Side-chain swaps in a nanobody against a DUF7344 protein

The target is a DUF7344 domain-containing protein from Halorubrum.

Target sequence: MPNDLSTSDILTVLAERRRRLLLRLLRDARTPLPVTELAERIGEYESGGPESSDPLSIRLRLRHAHLPKLEAAAVVEFDEGKGTVRPARNFDVLVRFLEKVEAGERSRSDR

Starting nanobody, numbered sequentially along the chain: DVQLQASGGGSVQAGGSLRLSCVASQNIFRLFERGWYRQVPGSQRERVALIEGSRPSYAGSVEGRFTISRDNAKNSIYLQMNNLKPEDSAVYYCRALARHVYWGQGTQVTVSS

Predicted complex (target, then binder):
């Protein structure tokens, strides 16, 4: 099993839209991303909806709620000194689940 | 390069139904999410319904009345709007969220009491 990550851990991490957005941003970036940039990008993606797009509010929620949960699951590593986030050991497992969601499940008849 | 085309708006009386459609001109690379937003003149656009893969979510004001769905073979999403209320009157926009944000042209929904 590539995962000391339980099914419950996977479901918990993927339950929050902002965590799913963060994982996709890190997948596409190829470099560690500043938390400030993550907050700005998430705010841009949420604009036009009823949710707040205040980058400071988003940054605080990332630092105090989302990043601790992701670090505890070994999905990301947060460098407090640099203020950057990078993929960690279980990142690829979570991204594979996200990619199945993005592709949608195709019904395959009898093959 | 990707263009979204929204359609299906119109006028109905309160309690009525409409079905909106949104077609993408091509497959969207690394698509995260598609959805519907609406806007009344002078207000911010507000989220109505989102679909991430096959996972829907709704604004509280429309939950139980609206249903978002998709047809990936047709690069399309839909919004079935039942039990419409005057406060649902707005321009409805579809959006696709990937590496870029794509917006469709709006389609007007007008609900008369």
């Amino acid at each position: 099993m590539p995962n000391d990550l339980s099914t419950s851990d996977i479901l918990t991490v993927l339950a929050e839209r902002r965590r799913r957005l963060l994982l996709r941003l890190l997948r596409d970036a190829r470099t560690p991303l500043p938390v400030t940039e993550l907050a700005e990008r998430i705010g841009e993606y949420e604009s036009g909806g009823p949710e707040s797009s205040d980058p400071l509010s988003i940054r605080l929620r990332l630092r105090h709620a989302h990043l601790p949960k992701l670090e505890a699951a070994a999905v990301v590593e947060f460098d407090e000194g640099k203020g950057t986030v990078r993929p960690a050991r279980n990142f690829d497992v979570l991204v594979r689940f996200l990619e199945k969601v993005e592709a949608g499940e195709r019904s395959r008849s009898d093959r | 390069d990707v263009q979204l085309q929204a359609s299906g708006g119109g006028s109905v009386q309160a309690g009525g139904s409409l079905r909106l459609s949104c077609v993408a001109s091509q497959n969207i690379f690394r698509l995260f999410e598609r959805g519907w937003y609406r806007q009344v003149p002078g207000s911010q656009r507000e989220r109505v319904a989102l679909i991430e893969g096959s996972r829907p979510s709704y604004a509280g004001s429309v939950e139980g009345r609206f249903t978002i769905s998709r047809d990936n073979a047709k690069n399309s999403i839909y919004l079935q709007m039942n039990n419409l209320k005057p406060e649902d009157s707005a321009v409805y926009y579809c959006r696709a969220l990937a590496r870029h944000v794509y917006w469709g042209q709006g389609t007007q929904v007008t609900v008369s009491s």

All structures and binding outcomes here are computed estimates, not measurements.

1. Problem: The binder's Phe32 (CDR1) packs against the target's Arg20, Leu21 and Arg24, and its Val101 (CDR3) against Tyr45. What happens to predicted binding with F32W and V101F? Solution: It increases, and this variant becomes the incumbent, the design to beat. Trp32 leaves the target's Arg20 but adds Tyr45 and Glu102, while Phe101 stays on Tyr45. The binder's Gly53 and Asn72 gain hydrogen bonds to the target's Glu105. Larger rings may cover the helical surface better, though neither swap is isolated.

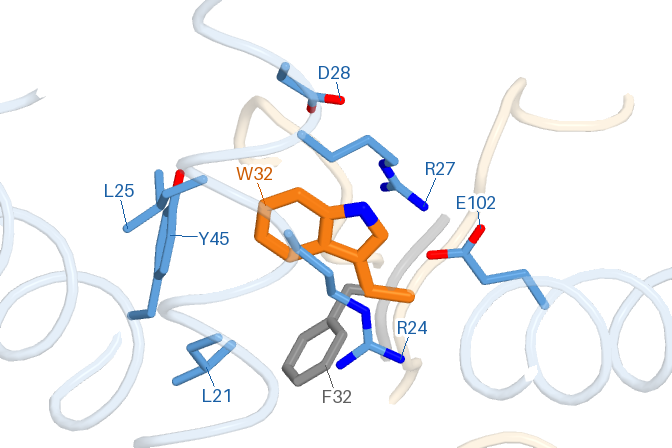
F32W near the target's Leu21, Arg24 and Tyr45, with the old side chain gray, the new orange and target residues blue. In every panel, a dashed line is a polar contact in that particular model; the discussion ignores those that don't recur across predictions.

2. Problem: The binder's Leu31 touches the target's Glu105, Ser57 has no steady partner, and Arg99 makes a backbone hydrogen bond to Tyr45. Do L31F, S57E and R99Y make a weaker predicted binder? Solution: No, a stronger one, and all three carry forward. In a shifted pose, Tyr99 packs against the target's Leu25, Asp28, Ala29 and Arg41, and Trp32 hydrogen-bonds to Asp28. Phe31 and Glu57 make no lasting contact. The added packing plausibly outweighs the salt bridges lost by the binder's Arg30.

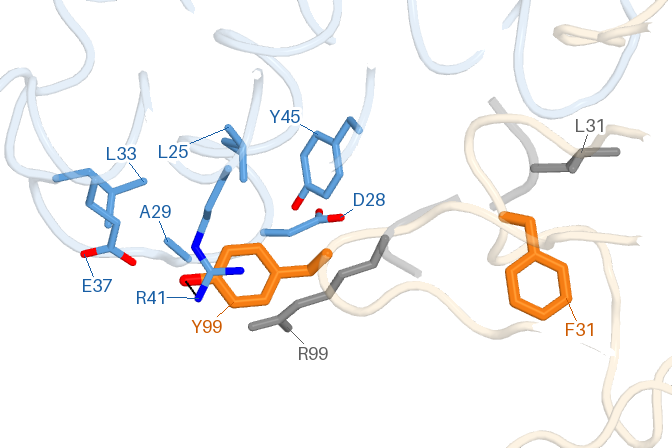
R99Y and L31F, with the target's Leu25, Asp28 and Arg41.

3. Problem: The binder's Trp32 spans the target's Leu21, Arg24, Leu25, Asp28 and Tyr45. In CDR2, Glu52 forms salt bridges with Arg20 and Arg24, and Ser54 grazes Arg106. Is predicted binding impaired by W32Y, E52L and S54D? Solution: Yes, severely, and the incumbent stays. No reliable pose emerges. Shrinking the ring and removing the arginines' charge partner could both contribute.

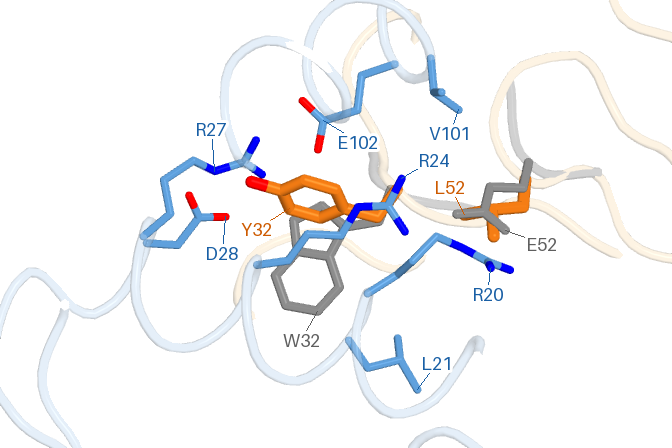
W32Y and E52L overlaid on the incumbent's pose, near the target's Arg20 and Arg24.

4. Problem: The binder's Leu50 (CDR2) rests on the target's Arg17, and Tyr99 on Leu25, Asp28, Ala29 and Arg41. Summarise the predicted consequence of L50F and Y99F. Solution: Greatly reduced binding, with no dependable placement, so both are dropped. Phe50 may crowd Arg17, or the tyrosine hydroxyl may suit its partly polar surroundings.

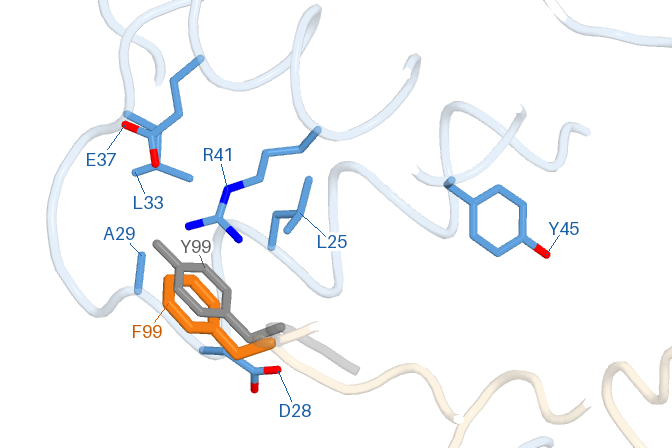
Y99F beside the target's Leu25, Asp28 and Arg41.

5. Problem: The binder's Glu52 pairs with the target's Arg20 and Arg24, and Phe101 lies against Glu44 and Tyr45. Is predicted binding enhanced by E52T and F101D? Solution: No, sharply diminished, and neither is kept. The pose is uncertain, but threonine cannot form salt bridges, and aspartate would bring negative charge toward the target's Glu44.

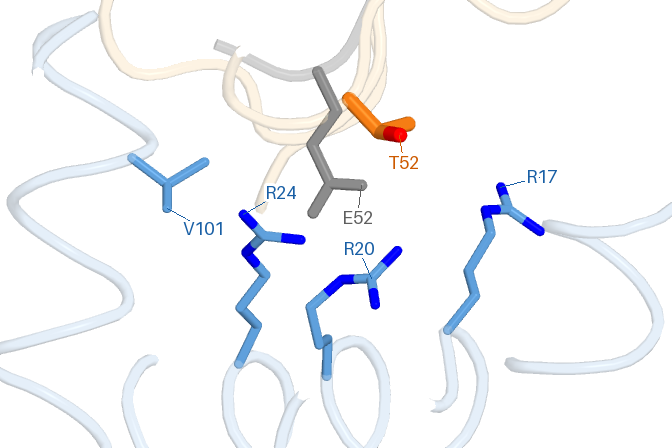
E52T overlaid on the incumbent's pose, near the target's Arg20 and Arg24.

6. Problem: The binder's Glu33 forms a salt bridge with the target's Arg17, Gly53 brushes the target's Val101, and the binder's Phe101 covers Glu44 and Tyr45. Characterise the predicted effect of E33Y, G53V and F101R. Solution: Very unfavourable, and the incumbent stands. Without a credible pose, crowding at 33 or 53 and lost hydrophobic packing at 101 are only possibilities.

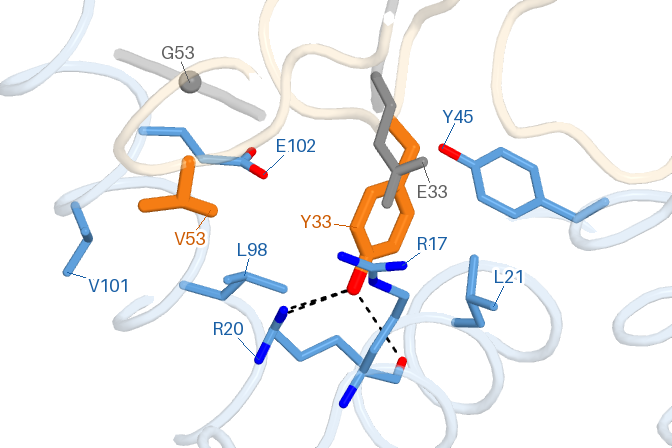
E33Y and G53V near the target's Arg17, Arg20 and Val101.

7. Problem: Besides its packing, the binder's Tyr99 makes backbone hydrogen bonds to the target's Arg41 and Tyr45. What happens to predicted binding with Y99R alone? Solution: It decreases steeply, so tyrosine stays. Arg99 gains a salt bridge to the target's Asp28 but loses the ring's packing and the Tyr45 bond, and Trp32 lets go of Asp28. In this setting, the charge pair apparently cannot repay those losses.

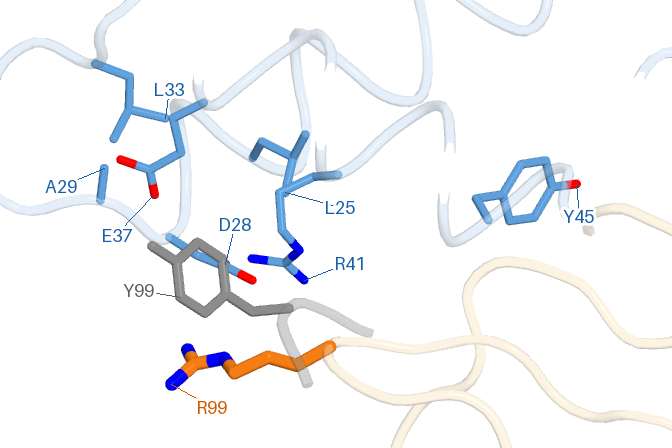
Y99R beside the target's Leu25, Asp28 and Arg41.

8. Problem: The binder's Trp32 hydrogen-bonds to the target's Asp28, and Glu33 pairs with Arg17. Do W32F and E33A make a weaker predicted binder? Solution: Yes, far weaker, with no trustworthy pose, and both are discarded. Phenylalanine lacks the indole NH donor and alanine lacks the charge, so either loss could matter.

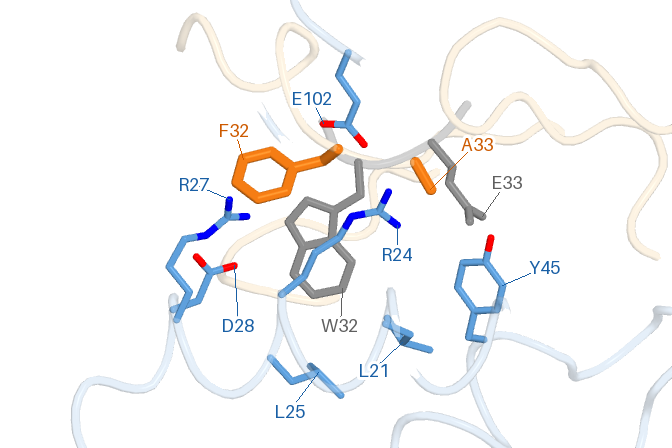
W32F among the target's Leu21, Arg24 and Asp28.

9. Problem: The binder's Trp32 packs broadly around the target's Leu21 and Arg24, while Gly53 skims Val101. Is predicted binding impaired by W32S and G53Y? Solution: Yes, badly, and the incumbent remains. The model finds no convincing arrangement. Serine probably leaves a gap, while tyrosine may not fit where glycine sits.

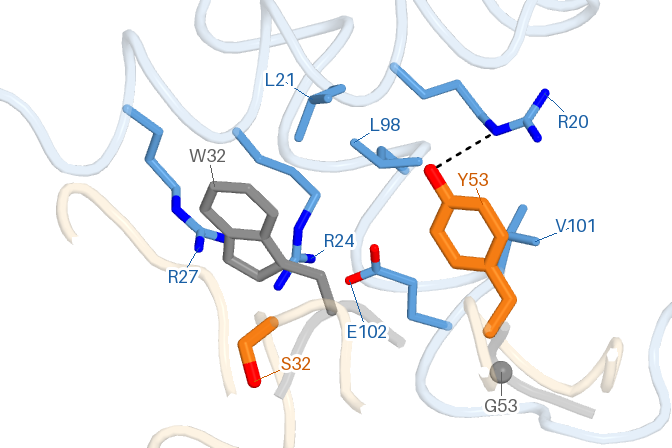
W32S and G53Y near the target's Leu21, Arg24 and Val101.

10. Problem: The binder's Leu50 contacts the target's Arg17. In CDR3, Leu97 packs on Tyr45, which Ala98 just reaches. Summarise the predicted consequence of L50W, L97V and A98W. Solution: Much reduced binding, and none carries forward. The pose is unresolved, but the tryptophans may be too bulky, and valine may fall short of the target's Tyr45.

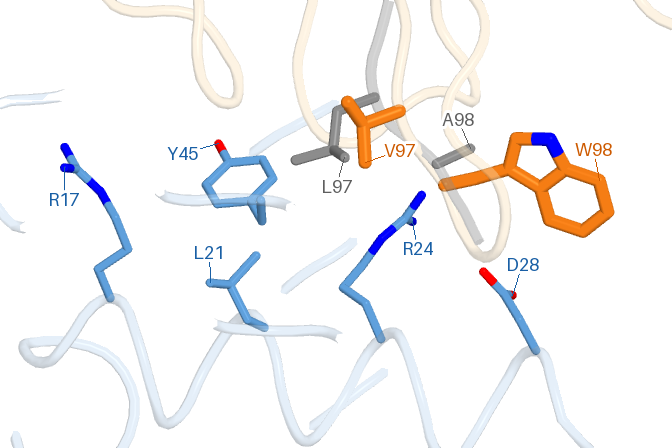
L97V and A98W near the target's Leu21 and Tyr45.

11. Problem: The binder's Glu52 engages the target's Arg20 and Arg24, Arg55 has no stable contact, and Leu97 meets Tyr45. Is predicted binding enhanced by E52M, R55L and L97F? Solution: No, heavily diminished, with no reliable pose, so the incumbent holds. Losing the charge at 52 is again a suspect, though the other swaps cannot be cleared.

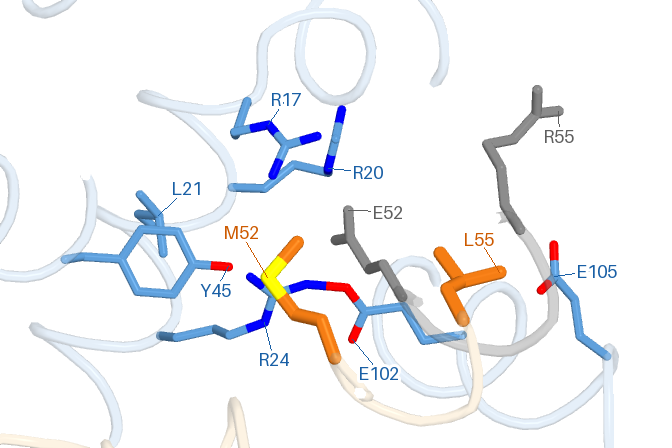
E52M and R55L near the target's Arg20 and Arg24.

12. Problem: The binder's Ser54 grazes the target's Arg106, Tyr99 sits against Leu25 and Asp28, and Phe101 against Glu44 and Tyr45. Characterise the predicted effect of S54N, Y99D and F101T. Solution: Strongly unfavourable, and all are dropped. The binder has no clear placement. Removing both rings likely costs packing, and Asp99 could repel the target's Asp28.

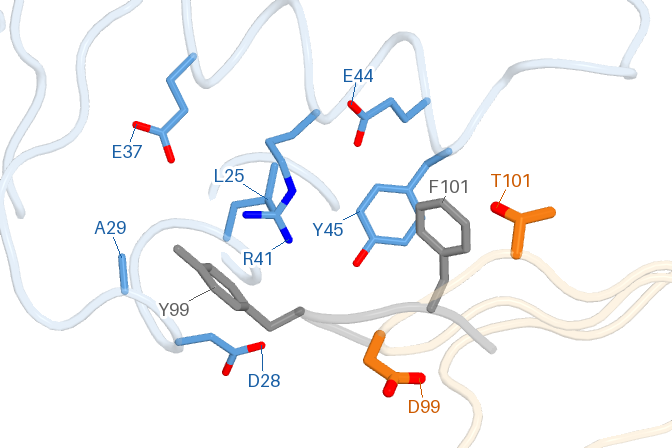
Y99D and F101T near the target's Asp28, Glu44 and Tyr45.

13. Problem: The binder's Ser54 only skirts the target's Arg106. What happens to predicted binding with S54T? Solution: It stays about the same, and the incumbent is retained. Thr54 lightly brushes the target's Gly104 instead, suggesting a peripheral position where an extra methyl matters little.

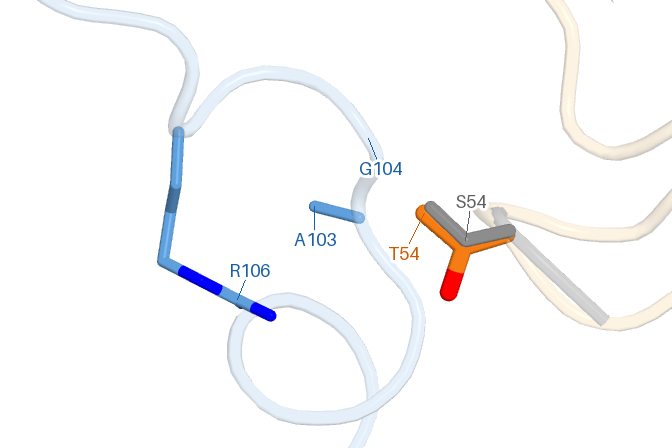
S54T near the target's Gly104 and Arg106.

14. Problem: The binder's Gly53 and Ala98 lightly touch the target's Val101 and Tyr45 respectively, and Phe101 packs on Glu44 and Tyr45. Do G53H, A98V and F101Y make a weaker predicted binder? Solution: Yes, much weaker, so none is adopted. Each swap adds bulk, which may cause crowding, but there is no dependable pose to show where.

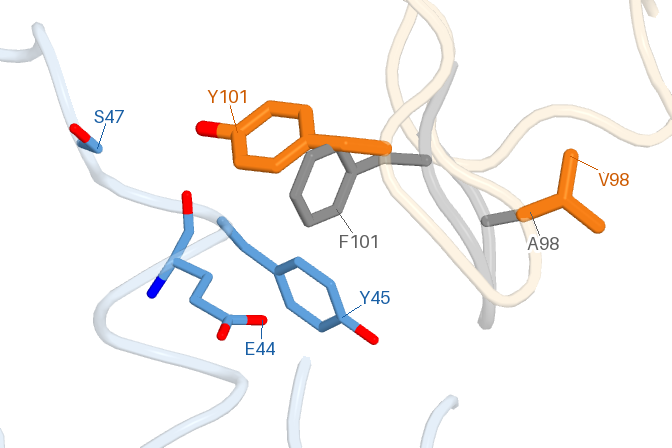
F101Y and A98V overlaid on the incumbent's pose, near the target's Glu44 and Tyr45.

15. Problem: The binder's Glu33 pairs with the target's Arg17, Ala98 grazes Tyr45, and Tyr99 packs around Leu25 and Arg41. Is predicted binding impaired by E33G, A98G and Y99R? Solution: No, it is roughly preserved, and the incumbent stays. The pose shifts: Gly33 loses contact, Glu52 trades the target's Arg20 for Arg17 and gains Tyr45, and Arg99 packs on Asp28 and hydrogen-bonds to its backbone. Since Y99R alone fares poorly, one or both glycines probably permit a compensating fit.

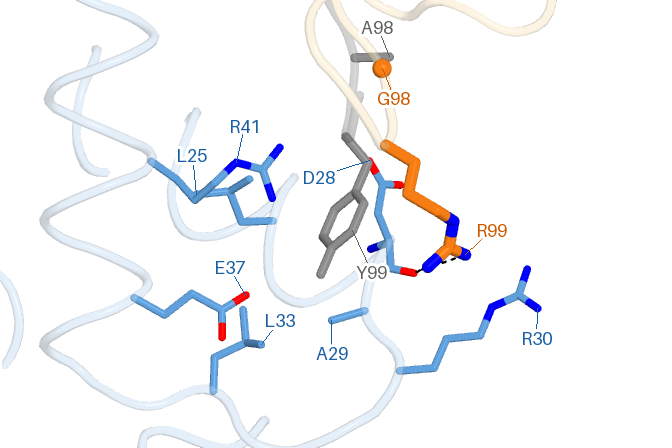
Y99R and A98G near the target's Asp28 and Arg41.

16. Problem: The binder's Phe101 packs against the target's Glu44 and Tyr45. Summarise the predicted consequence of F101I. Solution: Enhanced binding, giving a new incumbent. Ile101 keeps both partners, the binder's Arg30 gains a salt bridge to the target's Glu102, and Tyr99 loses its backbone bond to Arg41. A compact hydrophobic side chain may seat better, though the contacts do not clearly explain the gain.

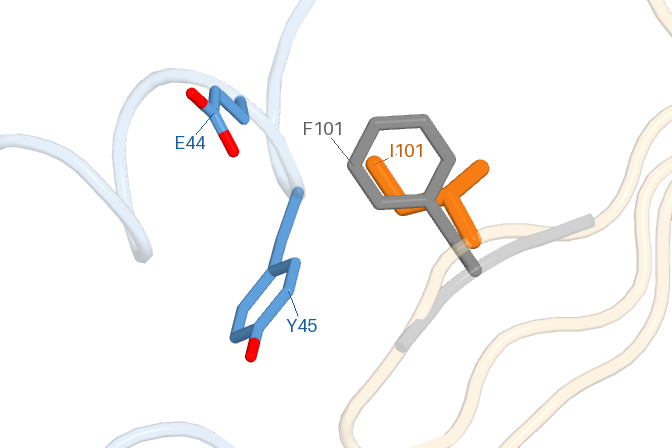
F101I beside the target's Glu44 and Tyr45.

The best design comes from step 16 and carries L31F, F32W, S57E, R99Y and V101I relative to the start. It has a confidently modelled interface and far better predicted binding.

Final sequence: DVQLQASGGGSVQAGGSLRLSCVASQNIFRFWERGWYRQVPGSQRERVALIEGSRPEYAGSVEGRFTISRDNAKNSIYLQMNNLKPEDSAVYYCRALAYHIYWGQGTQVTVSS

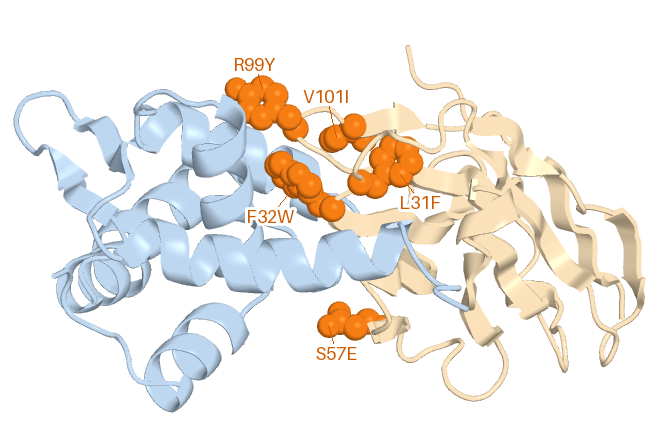
The final complex, with the target pale blue, the binder pale orange and side chains differing from the start as orange spheres.

Against this target, the predictions favor broad aromatic packing alongside acidic partners for its arginines. Tryptophan at binder position 32 covers the target's Leu21, Arg24, Leu25 and Tyr45 and hydrogen-bonds to Asp28. Tyrosine at 99 packs between Leu25 and Arg41, and aliphatic Leu97 and Ile101 rest on Tyr45. The binder's Glu52 pairs with the target's Arg20 and Arg24, while Glu33 and Leu50 meet Arg17, although Glu33 is dispensable in one shifted pose. The binder's Arg34, Arg70 and Asn72 also engage the target's Glu105, but no swap tests them.

The predictions disfavor arginine at 99 as a lone swap. They also argue against smaller residues at 32, loss of charge at 52, added bulk at 50, 53 or 98, and polar residues at 101, though these warnings are less certain because each rests on combined swaps.